# Designing a nanobody against a bacterial DUF3303 domain-containing protein

Target sequence: MKYVVTWRERPTGSAAEYEAAQKRVLDVFSDWQMPESLTFHQFVVRLGEFGGYAVIDTDEPADLQYLTTVFAAFTFTVEPVMDVVDAVAAEMRGIQYRDAR

Starting nanobody (VHH), numbered sequentially along the chain: QVQLQESGGGLEQPGGSLRLSCATSGVDFDNNKLGWYRQAPGKQRELVATFILRGIIKYADFVEGRFTISRDNAKNTVYLQMNGLRPEDTAVYYCHAFGAGLGTGEIRSYWGQGTQVTVSS

The two are predicted to dock like this:
């Protein structure tokens, strides 16, 4: 199943705290063992900030909970999504049911 | 298709040396996180050394300057030179890549089958 994962830095009070958070995150990432269930279709950062977007496919959504826990310096939103072609197919089934009534 | 093939493991005495090799294919070699993990019996797999991005290298603290990671871009091969071997270095050593496979846009974790390193007491 496909998810849009958005992450954003937790608010901090100073440039020194921001830099410390960046260093800690990069250190965690350097030895983190990404679960094999996760495939990233997109993995990008927002320019000028310590946050970004990922489009992740997985059949093990618990591994997303694990990922968001490992990278505790961020806040996350995780939104289930589907490819537009599949969404349209599902919509057409609903339309056909209504039209047949 | 991504393939990672480790070699160079074996039996060694304390204080000895081994050089591990990981031949890669199907990997965007220059743009992956690429390196070595190990797993001893009954323990979790742990980082040994890795290239993160664009030549940035991270070593685990227990390496203590004894191991050196290197790469040969012409051969798409990453190496781990292991010196000053200790009995606690006994483990299966795995090549690991994180990044895109060639011909896809998909970013994934890839693992080799592992090579056994045994240091006698």
């Amino acid at each position: 199943m496909k998810y849009v994962v958005t992450w954003r830095e937790r608010p901090t009070g100073s440039a020194a705290e921001y830099e410390a958070a960046q260093k800690r995150v990069l250190d965690v990432f350097s030895d983190w063992q990404m679960p094999e269930s996760l495939t990233f279709h997109q993995f990008v950062v927002r320019l000028g900030e310590f946050g970004g977007y990922a489009v992740i496919d997985t059949d093990e959504p618990a591994d997303l909970q694990y990922l968001t826990t490992v990278f505790a310096a961020f806040t996350f939103t995780v939104e289930p999504v589907m490819d537009v072609v599949d969404a349209v197919a599902a919509e057409m089934r609903g339309i056909q049911y209504r039209d047949a009534r | 298709q991504v393939q990672l093939q480790e070699s160079g493991g074996g039996l060694e005495q304390p204080g000895g040396s081994l050089r591990l090799s990981c031949a890669t294919s199907g990997v965007d070699f220059d743009n992956n996180k690429l390196g070595w993990y190990r797993q001893a019996p009954g323990k979790q797999r742990e980082l040994v050394a890795t290239f993160i991005l664009r030549g940035i290298i991270k070593y685990a603290d227990f390496v203590e300057g004894r191991f050196t990671i290197s790469r040969d871009n012409a051969k798409n091969t990453v190496y781990l030179q292991m010196n000053g071997l200790r009995p606690e270095d006994t483990a299966v050593y795995y090549c690991h890549a994180f990044g895109a496979g060639l011909g896809t846009g998909e970013i994934r974790s890839y693992w080799g089958q592992g090579t056994q390193v045994t240091v006698s007491s």

All structures and binding effects described here are computed, not measured.

## 1. Ile107Leu

If Ile107Leu is made in the binder's CDR3, does binding suffer?

Prediction: No, it holds about steady. Neither design settles into a reliable pose, so contacts cannot explain the result. The starting design remains the baseline, the best so far, on which the next trial builds.

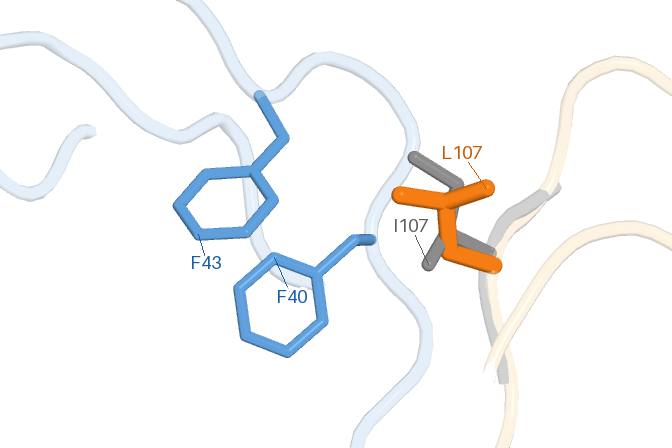
Ile107Leu, with the old side chain in gray, the new one in orange, and target Phe40 and Phe43 in blue. The close-ups each come from a single predicted structure, whose polar contacts are dashed; the discussion ignores those that don't recur across predictions.

## 2. Arg108Ser

Would Arg108Ser, in CDR3, disrupt binding?

Prediction: Yes, binding weakens. A long, positive side chain becomes short and neutral, but without a dependable pose for either design, the cause is unclear. Arg108 stays.

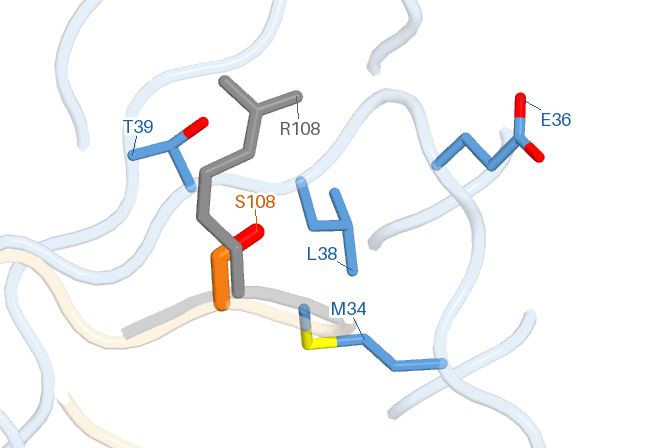
Arg108Ser with target Met34, Glu36, Leu38 and Thr39.

## 3. Leu53Phe

What is the expected outcome of Leu53Phe, in CDR2?

Prediction: Probably improved binding. The binder now adopts a credible pose, with its Phe53 against target Phe29. Contact between the aromatic rings may help anchor the loop. Leu53Phe joins the baseline.

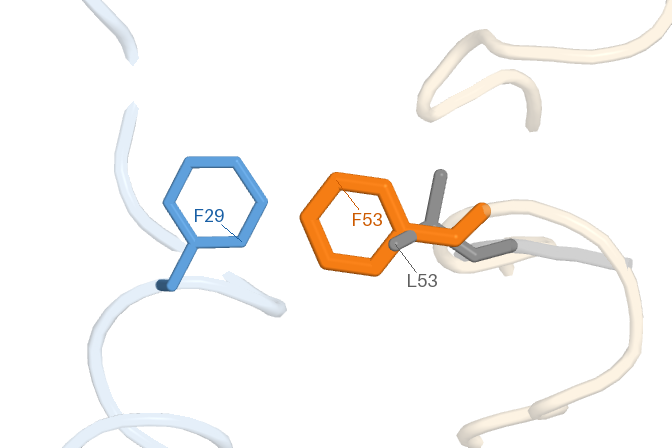
Leu53Phe with target Phe29.

## 4. Phe98Tyr

Is Phe98Tyr, in CDR3, affinity-enhancing, affinity-reducing or neutral?

Prediction: Strongly affinity-reducing. Binder Phe98 nestles among target Phe29, Met34 and Phe43, whereas the variant cannot be placed reliably. Tyrosine adds only a hydroxyl, which these nonpolar surroundings probably cannot accommodate or hydrogen-bond. Phe98 stays.

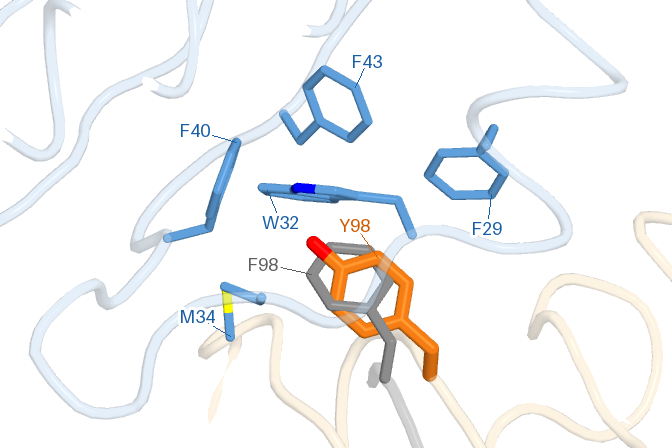
Phe98Tyr with target Phe29, Trp32, Met34, Phe40 and Phe43.

## 5. Ile52Phe

Put plainly, does Ile52Phe, in CDR2, help or harm binding?

Prediction: Neither, really. Both side chains rest against target Phe29 and Ser30, so the larger ring finds no new partner, while binder Lys33 loses its packing against target Phe29. The baseline keeps Ile52.

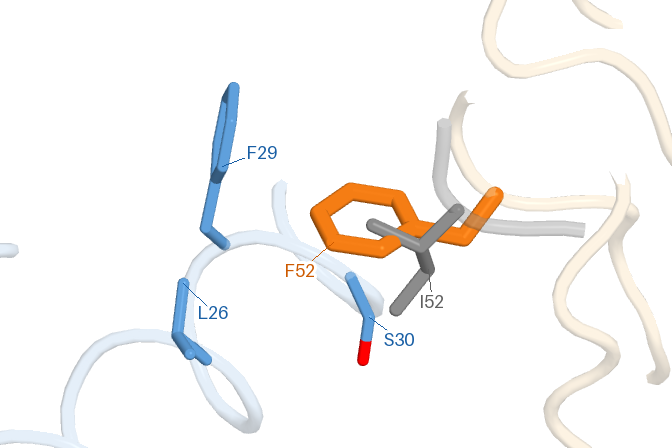
Ile52Phe with target Leu26, Phe29 and Ser30.

## 6. Lys58Arg/Phe98Tyr

If Lys58Arg/Phe98Tyr is made across CDR2 and CDR3, does binding suffer?

Prediction: Yes, severely. In the baseline, Lys58 touches target Ser30, and Phe98 meets target Phe29, Met34 and Phe43. The variant has no trustworthy pose. Phe98Tyr alone is similarly damaging, so it could account for the loss, leaving the effect of Lys58Arg unknown. Neither is kept.

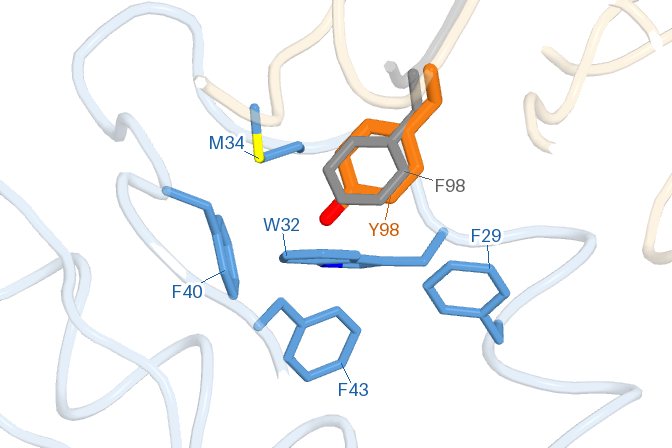
Phe98Tyr with target Phe29, Trp32, Met34, Phe40 and Phe43.

## 7. Ile107Leu

Would Ile107Leu disrupt binding now that the baseline carries Phe53?

Prediction: No, it greatly enhances binding. Both residues pack against target Phe40 and hydrogen-bond to it backbone to backbone, but leucine also reaches target Phe43. Binder Lys33 trades packing against target Phe29 for hydrogen bonds to the backbones of target Phe29 and Trp32, and binder Thr50 meets target Ser30.

Leucine branches farther from the backbone, which may suit this aromatic surface. The contrast with trial 1 suggests that the benefit depends on Phe53 first settling the pose. Ile107Leu joins the baseline.

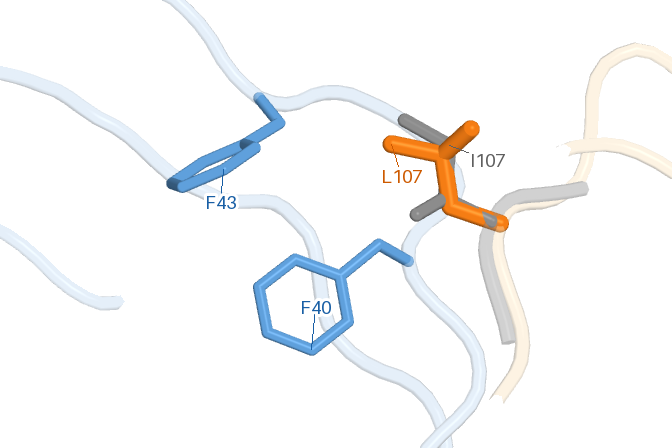
Ile107Leu with target Phe40 and Phe43.

## 8. Gly99Ala/Glu106Asp

What outcome is expected from Gly99Ala/Glu106Asp, both in CDR3?

Prediction: Probably improved binding. Binder Glu106 lies against target Thr39 and His41, while Asp106 keeps the threonine contact and hydrogen-bonds to the histidine. The shorter side chain may position its carboxylate better. Position 99 makes no lasting target contact either way, though alanine could stiffen the loop. This trial cannot separate the substitutions, and both join the baseline.

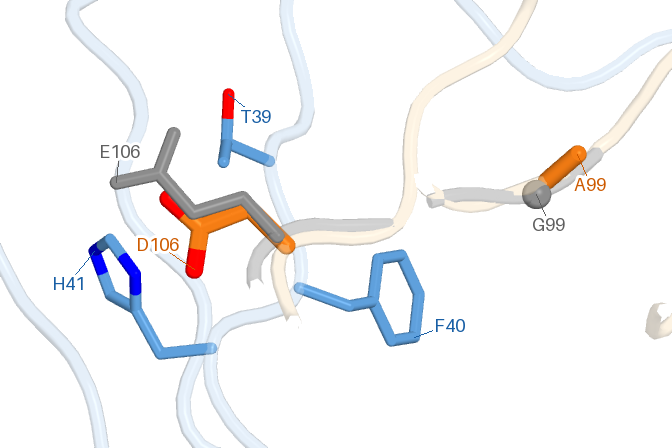
Gly99Ala/Glu106Asp with target Thr39, Phe40 and His41.

## 9. Asn32Asp

Is Asn32Asp, in CDR1, affinity-enhancing, affinity-reducing or neutral?

Prediction: Strongly affinity-reducing. Binder Asn32 only grazes target Phe29 and Phe43, and aspartate holds no persistent contact. Binder Lys33 also loses its hydrogen bonds to the backbones of target Phe29 and Trp32, and binder Leu47 leaves target Ser30. A negative charge beside the aromatic patch may be costly to shield from water, or may divert the neighboring lysine. Asn32 stays.

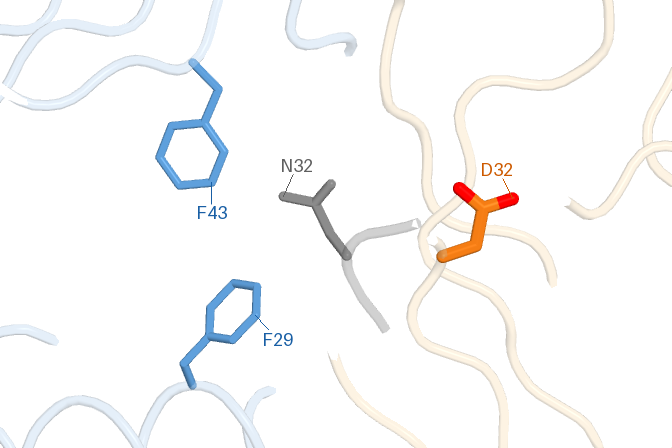
Asn32Asp with target Phe29 and Phe43.

## 10. Asp106Lys/Ser109Asp

Does Asp106Lys/Ser109Asp, in CDR3, help or harm binding?

Prediction: It harms binding badly. In the baseline, Asp106 hydrogen-bonds to target His41, and Ser109 to the backbone of target Met34. The variant finds no convincing pose. Reversing the charge at 106 could break the histidine bond, and Asp109 might repel target Glu36, but neither effect is isolated. Both substitutions are dropped.

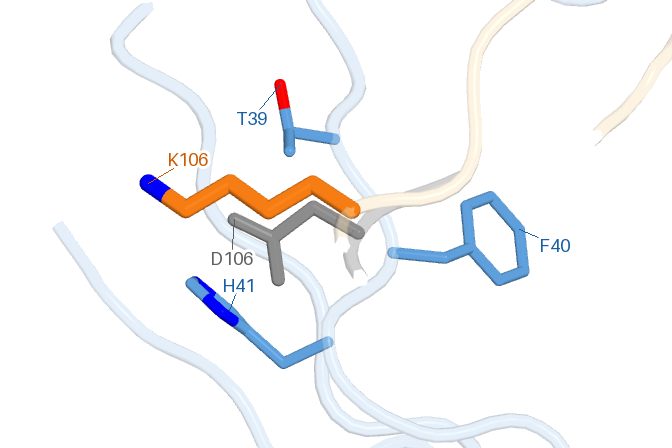
Asp106Lys with target Thr39, Phe40 and His41.

## 11. Thr50Glu/Lys58Arg

If Thr50Glu/Lys58Arg is made in CDR2, does binding suffer?

Prediction: Yes, greatly. Both original residues touch target Ser30, and Lys58 forms a salt bridge with target Asp27. The variant's placement is uncertain. Arginine preserves the positive charge, whereas glutamate adds length and negative charge near an acidic target helix. That makes Thr50Glu a plausible cause, although Lys58Arg may contribute. Neither is kept.

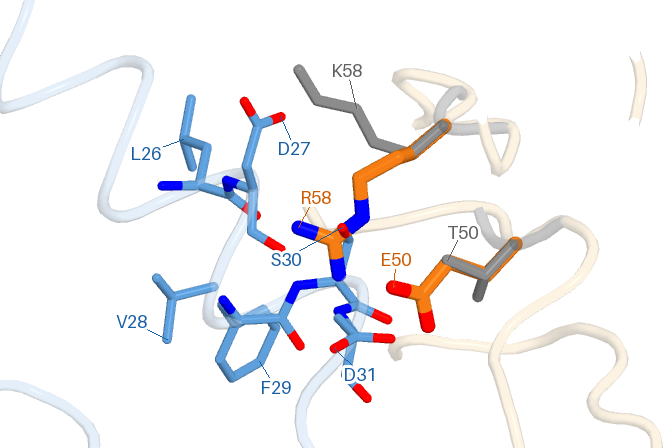
Thr50Glu/Lys58Arg laid onto the earlier design's pose, with target residues Leu26 through Asp31.

## 12. Asp106Glu

Would Asp106Glu, in CDR3, disrupt binding?

Prediction: Yes, binding weakens. Glutamate touches target Thr39 and His41 but loses the hydrogen bond to the histidine. Because binder Ala99 remains, this reversal isolates a benefit of aspartate. The charge is the same, so side-chain length probably makes the difference. Asp106 stays.

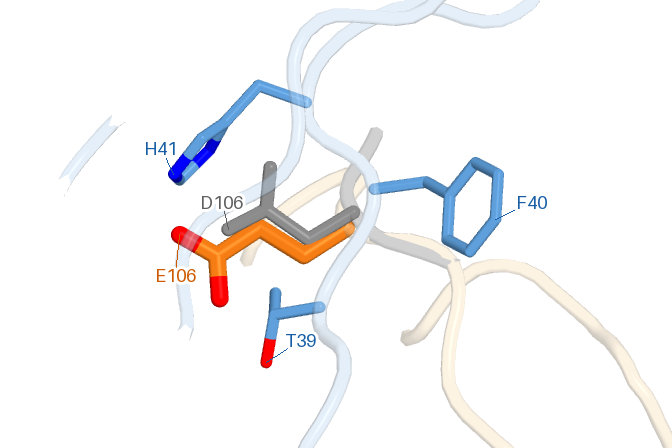
Asp106Glu with target Thr39, Phe40 and His41.

## 13. Phe98Tyr

What is the expected outcome of Phe98Tyr on the current baseline?

Prediction: Probably much diminished binding. Binder Phe98 now contacts target Phe29, Met34, Phe40 and Phe43, of which tyrosine retains only Phe29 and Met34. In the binder's framework, Tyr37 loses its hydrogen bond to the backbone of target Ser30 and its contact with target Asp31, while Leu47 parts from target Ser30. The hydroxyl again seems to fit the hydrophobic patch poorly. Phe98 stays.

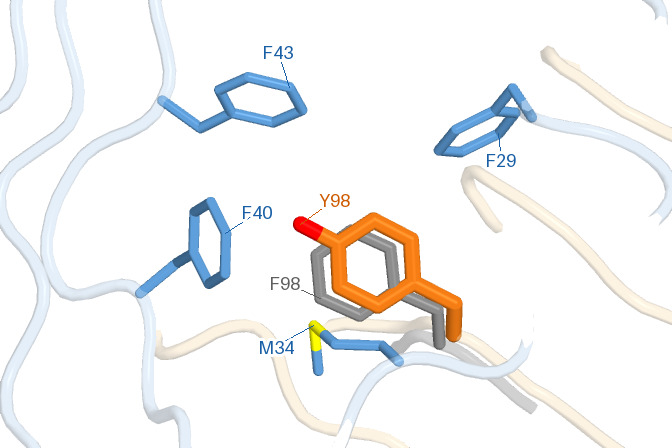
Phe98Tyr with target Phe29, Met34, Phe40 and Phe43.

## 14. Thr50Ile

Is Thr50Ile, in CDR2, affinity-enhancing, affinity-reducing or neutral?

Prediction: Roughly neutral. Either residue sits against target Ser30. Binder Lys33 gains packing with target Phe29, while binder Tyr37 loses its bond to the backbone of target Trp32 and binder Ser109 its packing with target Met34. Isoleucine shares threonine's branched shape, which suggests that the hydroxyl is dispensable. The baseline keeps Thr50.

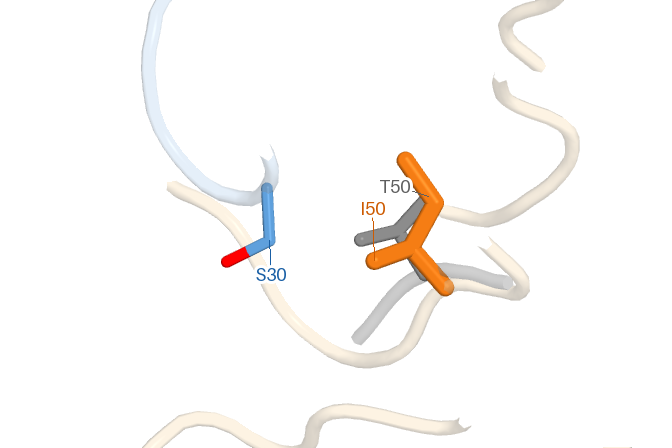
Thr50Ile with target Ser30.

## 15. Asp106Gly/Leu107Gly

In plain terms, does Asp106Gly/Leu107Gly, in CDR3, help or harm binding?

Prediction: It harms binding severely. Gly106 merely brushes target Phe40, His41 and Gln42, without aspartate's hydrogen bond. Gly107 keeps the backbone bond to target Phe40 but loses the packing against it and target Phe43. Hydrogen bonds from binder Tyr37 to the target Ser30 backbone and from binder Arg108 to target Thr39 also disappear.

Backbone pairing alone appears insufficient, and adjacent glycines may loosen the loop. Each substitution's share is unknown, and neither is kept.

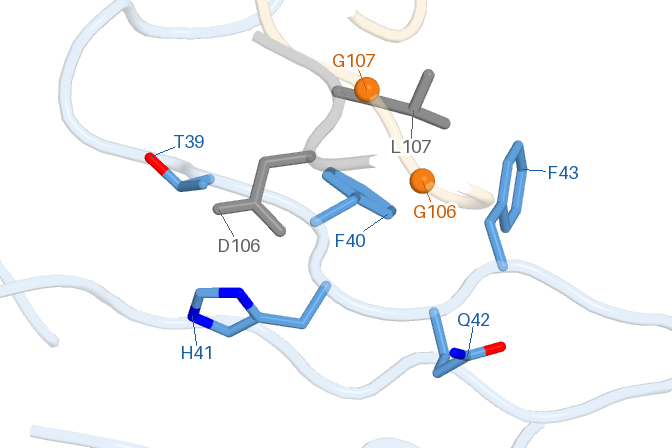
Asp106Gly/Leu107Gly with target residues Thr39 through Phe43.

## 16. Ser109Ile

If Ser109Ile is made in CDR3, does binding suffer?

Prediction: No, it stays about level. Isoleucine gives up serine's hydrogen bond to the target Met34 backbone, but still touches that residue and reaches target Glu36. Binder Tyr37 loses its bond to the target Ser30 backbone, and binder Trp111 leaves target Glu36. The added packing may offset these losses. Ser109 stays.

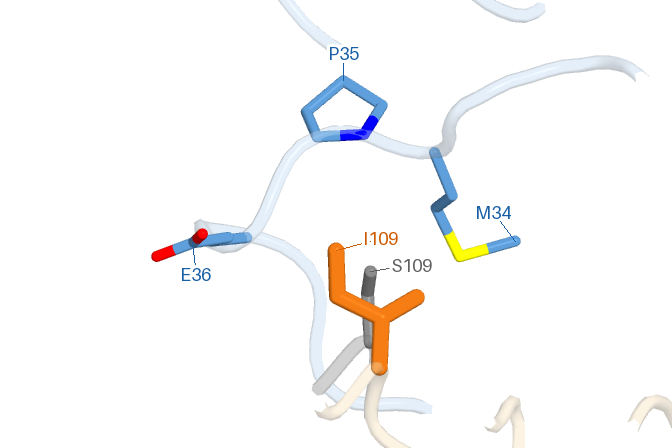
Ser109Ile with target Met34, Pro35 and Glu36.

## 17. Ser109Thr

Would Ser109Thr, in CDR3, disrupt binding?

Prediction: No, binding looks undisturbed. Threonine retains a hydroxyl and the bond to the target Met34 backbone, while its packing shifts to target Glu36. Binder Tyr37 loses contact with target Asp31. Position 109 seems tolerant of modestly larger, uncharged side chains. The baseline is unchanged.

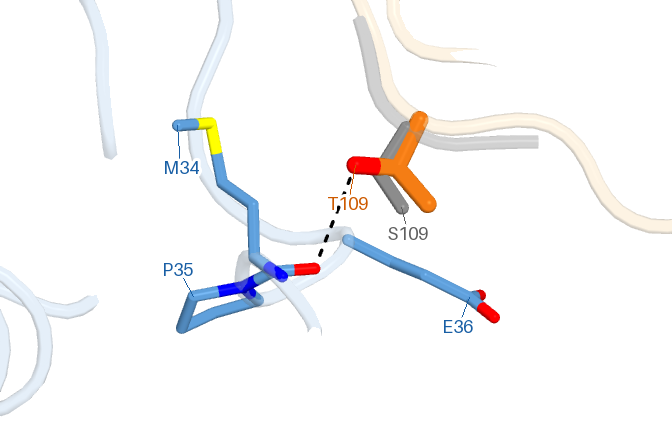
Ser109Thr with target Met34, Pro35 and Glu36.

## 18. Leu107Phe

What is the expected outcome of Leu107Phe, in CDR3?

Prediction: Probably diminished binding. Phenylalanine preserves the backbone bond to target Phe40 but loses leucine's packing against target Phe40 and Phe43. Binder Lys33 exchanges its bonds to the backbones of target Phe29 and Trp32 for packing against Phe29, and binder Phe53 leaves target Leu26. Since isoleucine also trails leucine once Phe53 is present, shape probably matters more here than hydrophobic bulk. Leu107 stays.

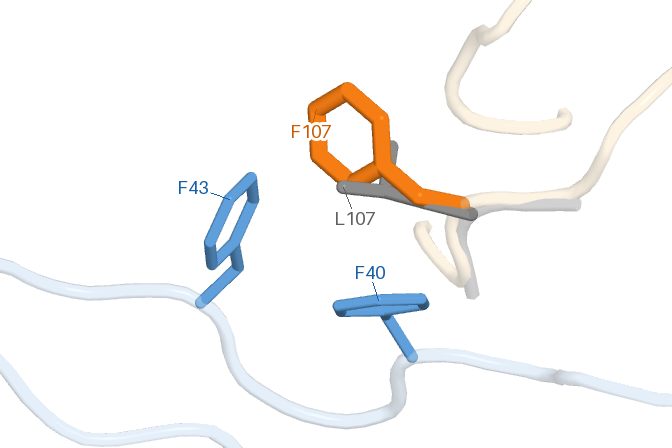
Leu107Phe with target Phe40 and Phe43.

## What this target wants from a binder

The best design overall carries Leu53Phe/Gly99Ala/Glu106Asp/Ile107Leu. It is predicted to bind far better than the start, with moderate confidence in the modelled interface.

Final sequence: QVQLQESGGGLEQPGGSLRLSCATSGVDFDNNKLGWYRQAPGKQRELVATFIFRGIIKYADFVEGRFTISRDNAKNTVYLQMNGLRPEDTAVYYCHAFAAGLGTGDLRSYWGQGTQVTVSS

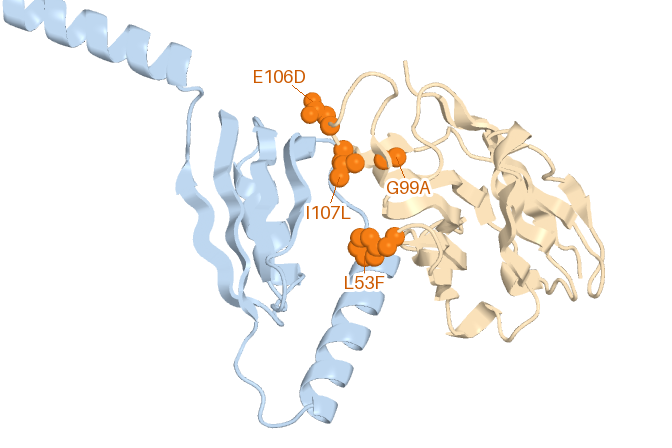
The final complex, with the target in pale blue, the binder in pale orange, and side chains that differ from the start as orange spheres.

The predictions favor closely fitted nonpolar side chains over the target's patch of Phe29, Met34, Phe40 and Phe43. On the binder, that means phenylalanine at 98, leucine at 107, where the backbone also pairs with the target strand, and phenylalanine at 53, against target Leu26 and Phe29.

Around this core, they favor aspartate at binder position 106, bonded to target His41, and retaining Arg108, which bonds to target Thr39 and the Glu36 backbone. In the final model, binder Lys33 and Tyr37 hydrogen-bond to the target backbone between Phe29 and Trp32, and binder Lys58 pairs with target Asp27, though none is tested alone. The binder tolerates isoleucine at 50, phenylalanine at 52, and isoleucine or threonine at 109, without predicted gain.

The predictions disfavor tyrosine at binder position 98, aspartate at 32, glutamate at 106, phenylalanine at 107 and serine at 108. They also argue against stripping the side chains from 106 and 107 together, and against the charge-altering pairs Asp106Lys/Ser109Asp and Thr50Glu/Lys58Arg.